# Mutating a minibinder against a DUF1798 protein

The target is a DUF1798 domain-containing protein from Peribacillus deserti. Its binding site spans helices and nearby loops, mixing hydrophobic side chains with polar and charged ones.

Target sequence: MENRRNRLIQSTEELLELTDQIETIFNQVKEDKQERDFFEEVRPFAEAAKTLTDQWMELALEYVREENPKHIYKEQIEQAGELISTCSVQAFFPSTSLKRFKNQLQSIRYTLQAILLHIKDR

The binder has 66 residues and meets this site with two helices.

Starting binder sequence: NKEKIKEQFEAALKWIVEFMSSFSGKDDEERSEKLLKDLLDELAEEFEEEYKKAEKAEEEEEEEEQ

Structure prediction before any mutation:
Amino acid sequence: MENRRNRLIQSTEELLELTDQIETIFNQVKEDKQERDFFEEVRPFAEAAKTLTDQWMELALEYVREENPKHIYKEQIEQAGELISTCSVQAFFPSTSLKRFKNQLQSIRYTLQAILLHIKDR
Amino acid sequence: NKEKIKEQFEAALKWIVEFMSSFSGKDDEERSEKLLKDLLDELAEEFEEEYKKAEKAEEEEEEEEQ
């Protein structure tokens, strides 16, 4: 119980750090407008992000199933995972809409922070 | 060169489709399809820019040899 809770906390904090890294990449790419090599940079980054996200999703979905937290739903967790993976690729494209991308990051952060808040209030 | 750029684009497209289709727990097909379309549109725009640059470089190379 406490070990699984601590792993979820750590994994969720790792995804918040990943989200910050994704935003940093996006800002750099928007500023310099230089294309990144897809197979040498984009793909390896996206695959690493998916590994962390899949690990987090397993822990978070288990938490929702076992603890049934108020206002935290399976669909939010699945959406956040899909958005993180989408953003991890989009961050490298100068053509990605600034407004849409920032809104996606905000949605991701909201879900991650909601989980941390709920775990700490127990 | 233009042909290599086209091959890399096609490989990237295939990878993106497989990457986005591999997410477990996709309950909202409409959301997933929109995200995929957005990614593919963004990749196509990057490819178009690379292709135009390669086309211009080939035109300049031909003019120098004449």

Each step mutates the running best, initially this starting design. All structures and outcomes here are computed predictions, with no lab measurement behind them.

## Step 1: M20R

Q: M20, on the binder's first helix, only grazes target E82 and T86. What does arginine do here?

A: Predicted stability is about the same, so the running best stands. R20 brushes E82 without forming a salt bridge, which may be why the charge adds little.

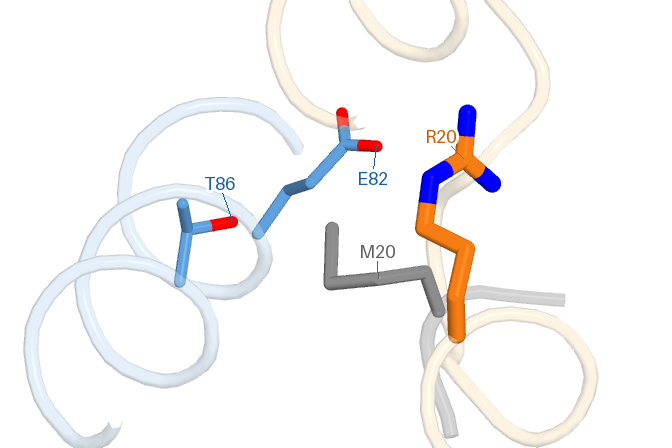
M20R near target E82 and T86, with the old side chain gray, the new one orange and target residues blue. In every panel, a dashed line is a polar contact in that particular model; the text counts only contacts that most of the models share.

## Step 2: A11F and E46V

Q: Binder A11 rests on target F39. On the second helix, E46 contacts target F93 and P94, hydrogen-bonds to S95 and lies near the like-charged E35. How do two hydrophobic replacements fare?

A: The pair is predicted to destabilize the complex and is dropped. F11 still meets F39, and V46 touches E35 and F93, but the contacts with P94 and S95 vanish. Losing hold of that loop may matter, though neither mutation is tested alone.

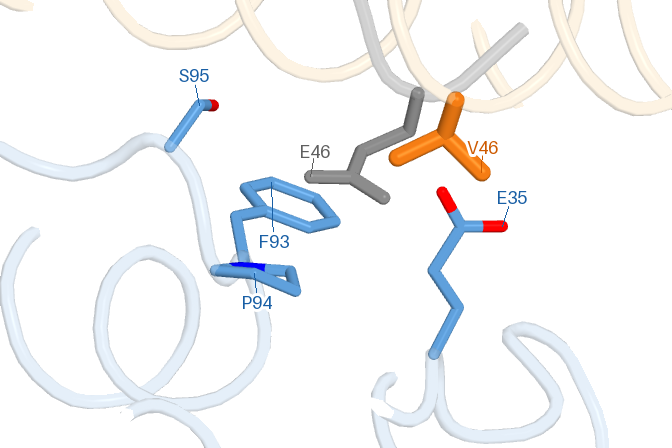
E46V beside target E35, F93, P94 and S95.

## Step 3: F19M and L35G

Q: Binder F19, on the first helix, lies against target A46, K50, S85 and V89. L35, on the second, meets target E82, L83 and T86. What happens with methionine and glycine?

A: Together they are predicted to destabilize the complex severely, and both are discarded. No reliable bound arrangement emerges. Removing a ring and an entire side chain probably costs packing, and glycine may also loosen the helix.

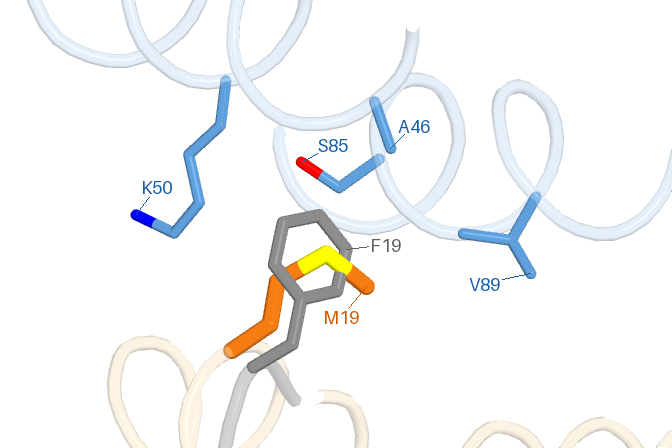
F19M with target A46, K50, S85 and V89.

## Step 4: L35F

Q: What if binder L35, against target E82, L83 and T86, grows into phenylalanine?

A: A large destabilization is predicted, so leucine stays. F35 keeps T86 and reaches target Q90, but leaves E82 and L83. Binder R31 and S32 also lose their salt bridge and hydrogen bond to E82, suggesting that the ring displaces this end of the helix.

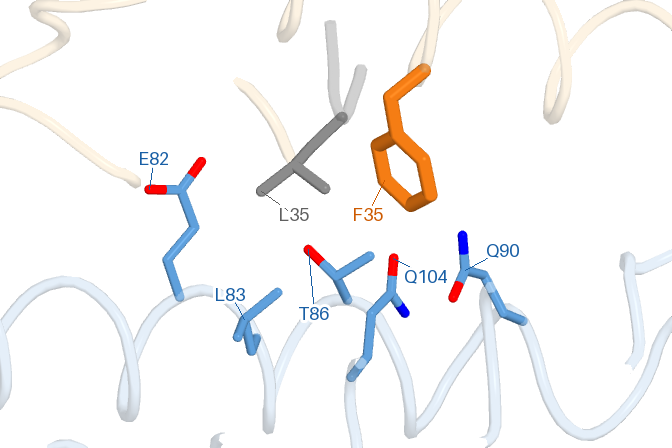
L35F among target E82, L83, T86, Q90 and Q104.

## Step 5: W15Q

Q: W15, on the binder's first helix, touches target F38, R43, A46, E47 and V89, with a hydrogen bond to E47. How does glutamine compare?

A: It is predicted to destabilize the complex greatly and is rejected. The binder can no longer be placed with confidence. Glutamine can donate a hydrogen bond, but likely cannot replace the broad surface of the indole ring.

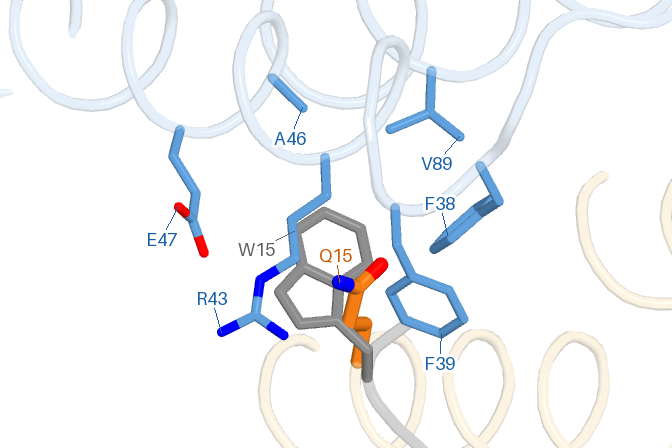
W15Q laid onto the earlier design's pose, near target F38, R43, A46, E47 and V89.

## Step 6: Q8R and E50R

Q: Binder Q8, early in the first helix, skims target F39. E50, on the second, sits against target E35, acid beside acid. What do two arginines change?

A: They are predicted to stabilize the complex, and both enter the running best. R8 forms a salt bridge with target D37 and leans on F39. R50 pairs with E35 and hydrogen-bonds to the backbone of target R36. Binder K53 also bridges to E35, although E46 loses its hydrogen bond to target S95. Better charge matching with this acidic loop is the likely reason, with each mutation's share unknown.

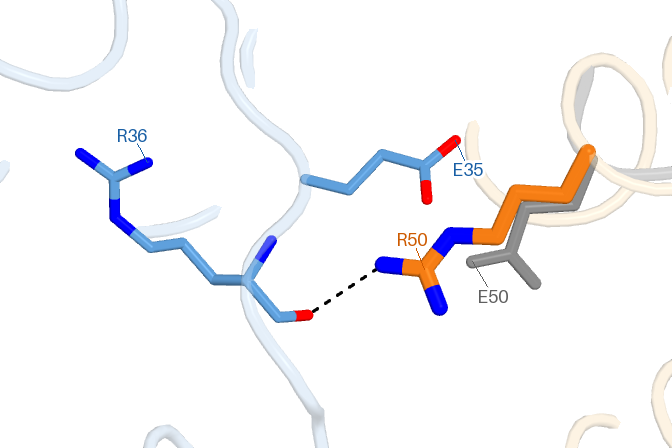
E50R beside target E35 and R36.

## Step 7: W15F

Q: Binder W15 still spans target F38, R43, A46, E47 and V89. What does a smaller aromatic ring do?

A: Phenylalanine is predicted to destabilize the complex, so tryptophan remains. F15 holds F38, R43 and E47, but loses A46, V89 and the hydrogen bond. A single ring apparently does part of the indole's job.

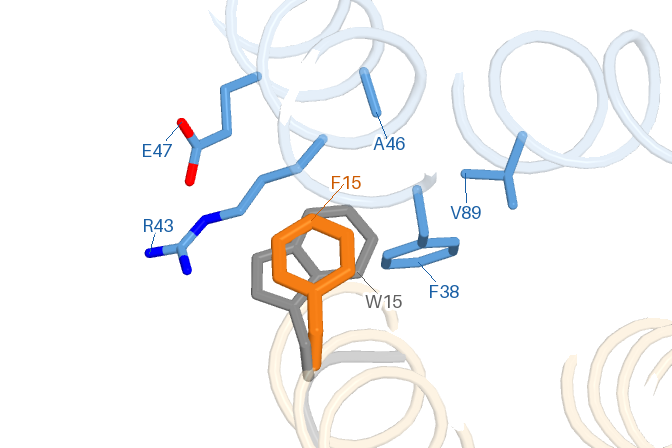
W15F with target F38, R43, A46, E47 and V89.

## Step 8: F23Y

Q: Binder F23, late in the first helix, contacts target K50, G81, E82 and S85. What comes of adding a hydroxyl?

A: The mutation is predicted to stabilize the complex and joins the running best. Y23 stays against G81, E82 and S85 while hydrogen-bonding to K50 and S85. Tyrosine seems to suit this polar patch because it supplies a bonding partner without giving up the ring.

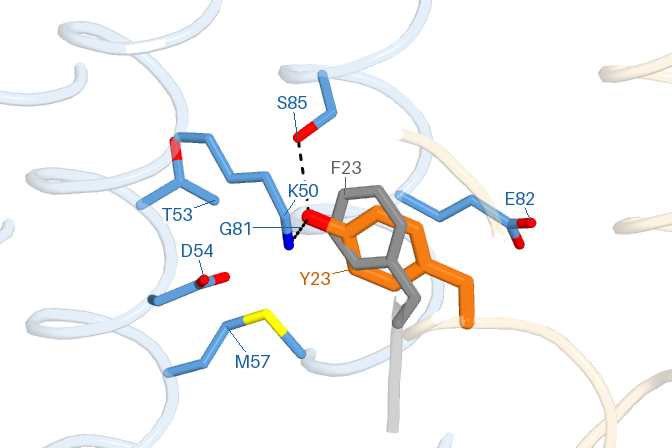
F23Y among target residues including K50, G81, E82 and S85.

## Step 9: F19T and L43I

Q: Binder F19 covers target A46, K50, S85 and V89, while L43, on the second helix, meets target F38 and F93. How do two beta-branched residues fare?

A: The prediction is a strongly destabilized complex, and neither is kept. T19 retains only K50, and I43 only F93. Binder W15 also loses V89. Thinner hydrophobic packing is a plausible cause, though the two effects cannot be separated.

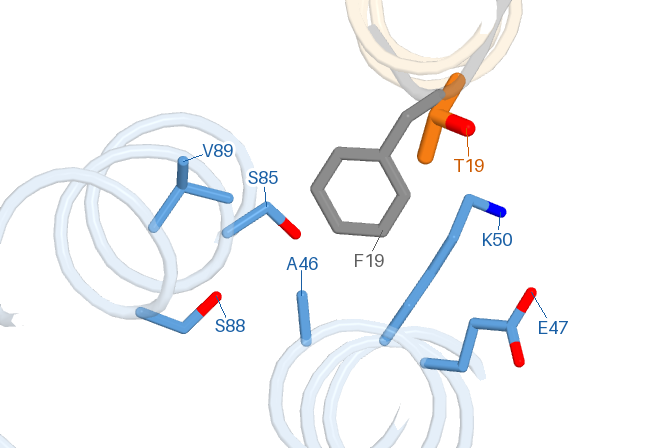
F19T near target A46, K50, S85 and V89.

## Step 10: L35K

Q: Binder L35 touches target L83, T86 and the acidic E82. What does lysine make of this spot?

A: It is predicted to destabilize the complex sharply and is set aside. K35 touches E82 and L83, but loses T86 and gains no salt bridge. Tucking an unpaired charge into the interface is probably costly.

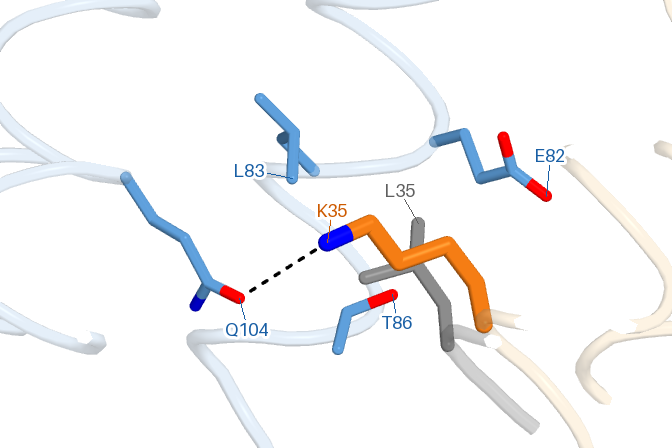
L35K with target E82, L83, T86 and Q104.

## Step 11: E49K

Q: E49, on the binder's second helix, has no consistent target contact in the running best. Does reversing its charge matter?

A: The complex is predicted to be about as stable as before, and E49 stays. K49 finds no lasting partner either, which likely explains the indifference.

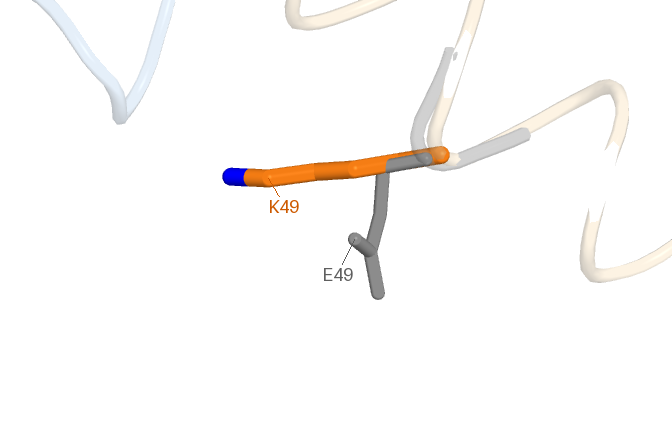
E49K, with no target residue close enough to draw.

## Step 12: W15Q

Q: Binder W15 has the same contacts with target F38, R43, A46, E47 and V89. How does glutamine fare with R8, Y23 and R50 now in the binder?

A: Again it is predicted to destabilize the complex greatly and is discarded. No dependable binding geometry appears, suggesting that the gains elsewhere cannot replace this anchor.

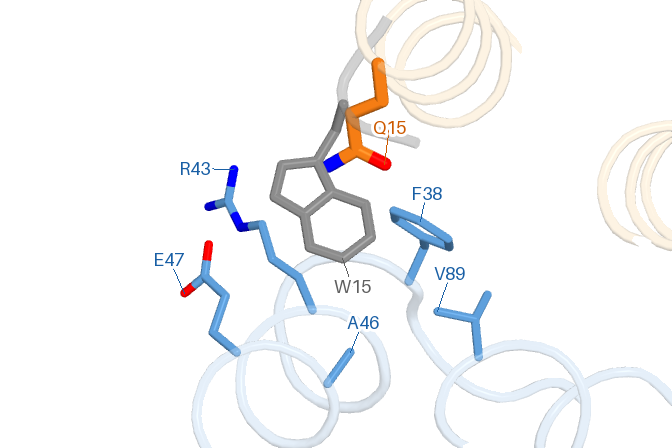
W15Q laid onto the earlier design's pose, beside target F38, R43, A46, E47 and V89.

## Step 13: A11G

Q: Binder A11 sets its methyl group against target F39. What happens without it?

A: Predicted stability hardly moves, and the running best keeps alanine. G11 only skims F39, so this small contact appears to contribute little.

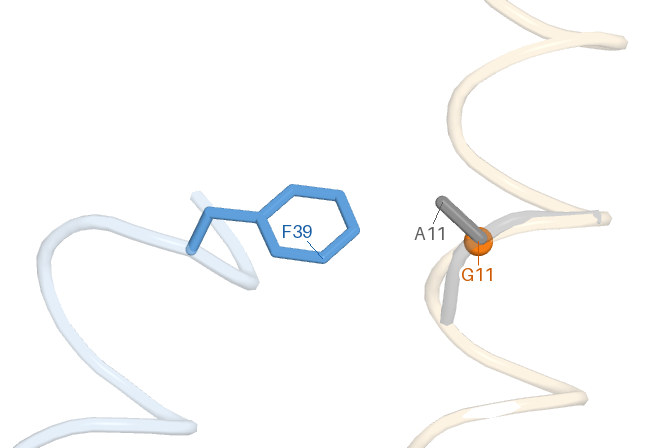
A11G beside target F39.

## Step 14: S32K and E42D

Q: On the binder's second helix, S32 hydrogen-bonds to target E82. E42 contacts target Q90, F93 and T96, with a hydrogen bond to Q90 and a salt bridge to R100. What do lysine and a shorter acid do?

A: This combination is predicted to destabilize the complex and is dropped. K32 loses the hydrogen bond and scarcely reaches E82. D42 keeps F93 and both polar links, but no longer nestles against Q90 or T96. Either loss could be responsible.

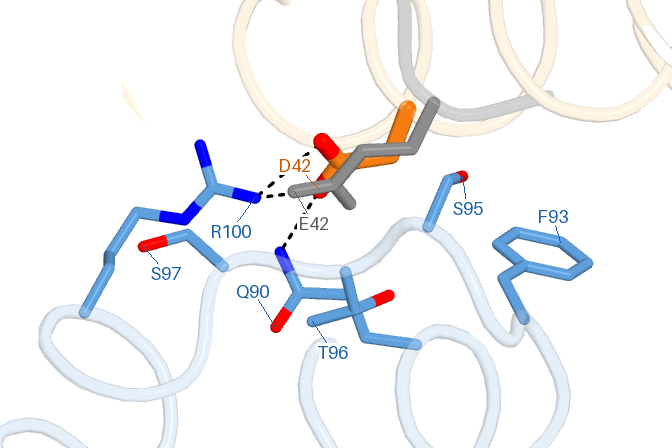
E42D near target Q90, F93, T96 and R100.

## Step 15: A12I

Q: A12, on the binder's first helix, sits against target F38. How does a bulkier isoleucine compare?

A: Destabilization is predicted, so alanine remains. I12 touches both F38 and F39, but binder R8, W15 and L43 lose packing against target F39, E47 and F38, respectively. The added bulk may push its neighbors out of place.

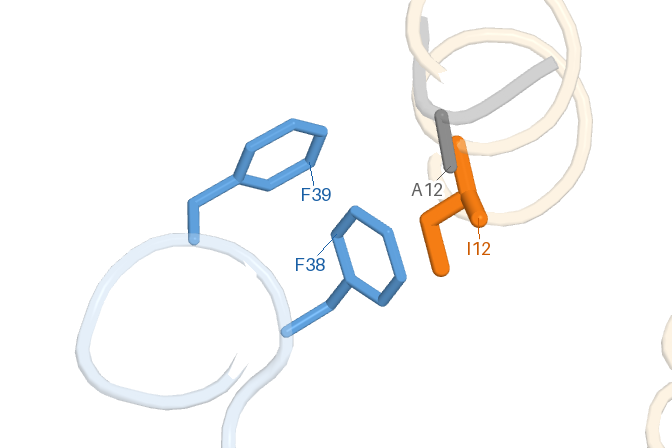
A12I beside target F38 and F39.

## Step 16: F19L

Q: Binder F19 reaches target A46, K50, S85 and V89. What happens when it becomes leucine?

A: Leucine is predicted to destabilize the complex and is not adopted. L19 meets only K50, and binder W15 loses its hydrogen bond to target E47. The site seems to need the ring's reach as well as its hydrophobicity.

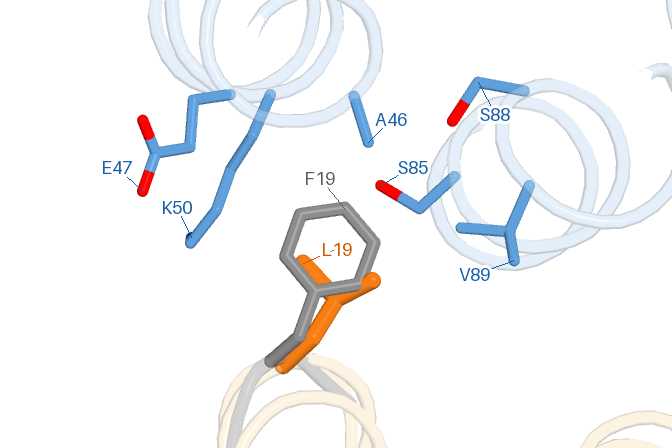
F19L near target A46, E47, K50, S85 and V89.

## The resulting design

The overall best carries Q8R, F23Y and E50R. Together they are predicted to stabilize the complex greatly relative to the start, and the interface is modelled with confidence.

Final binder sequence: NKEKIKERFEAALKWIVEFMSSYSGKDDEERSEKLLKDLLDELAEEFEERYKKAEKAEEEEEEEEQ

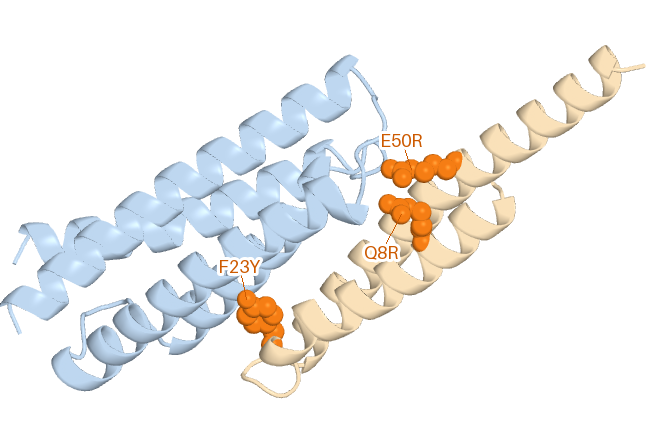
The whole final complex, with the target pale blue, the binder pale orange and the Q8R, F23Y and E50R side chains as orange spheres.

## What this target wants from a binder

The predictions favor a row of aromatic residues on the binder's first helix. W15 spans target F38 and V89 while bonding to E47, and F19 fills the space by target A46 and S85. At position 23, tyrosine adds hydrogen bonds to target K50 and S85.

On the second helix, they favor leucine at position 35, against target E82, L83 and T86. Binder L39 and L43 extend the hydrophobic surface, while R31 and S32 engage target E82, and binder D38 and E42 pair with target R100, though none of these is tested alone. Near the target's acidic E35 and D37, arginines at binder positions 8 and 50 are favored as a pair.

The changes to avoid, by these predictions, are smaller side chains at binder positions 15 and 19, a ring or a positive charge at 35, and extra bulk at 12. Trimming position 11 or reversing the charge at 49 makes little computed difference.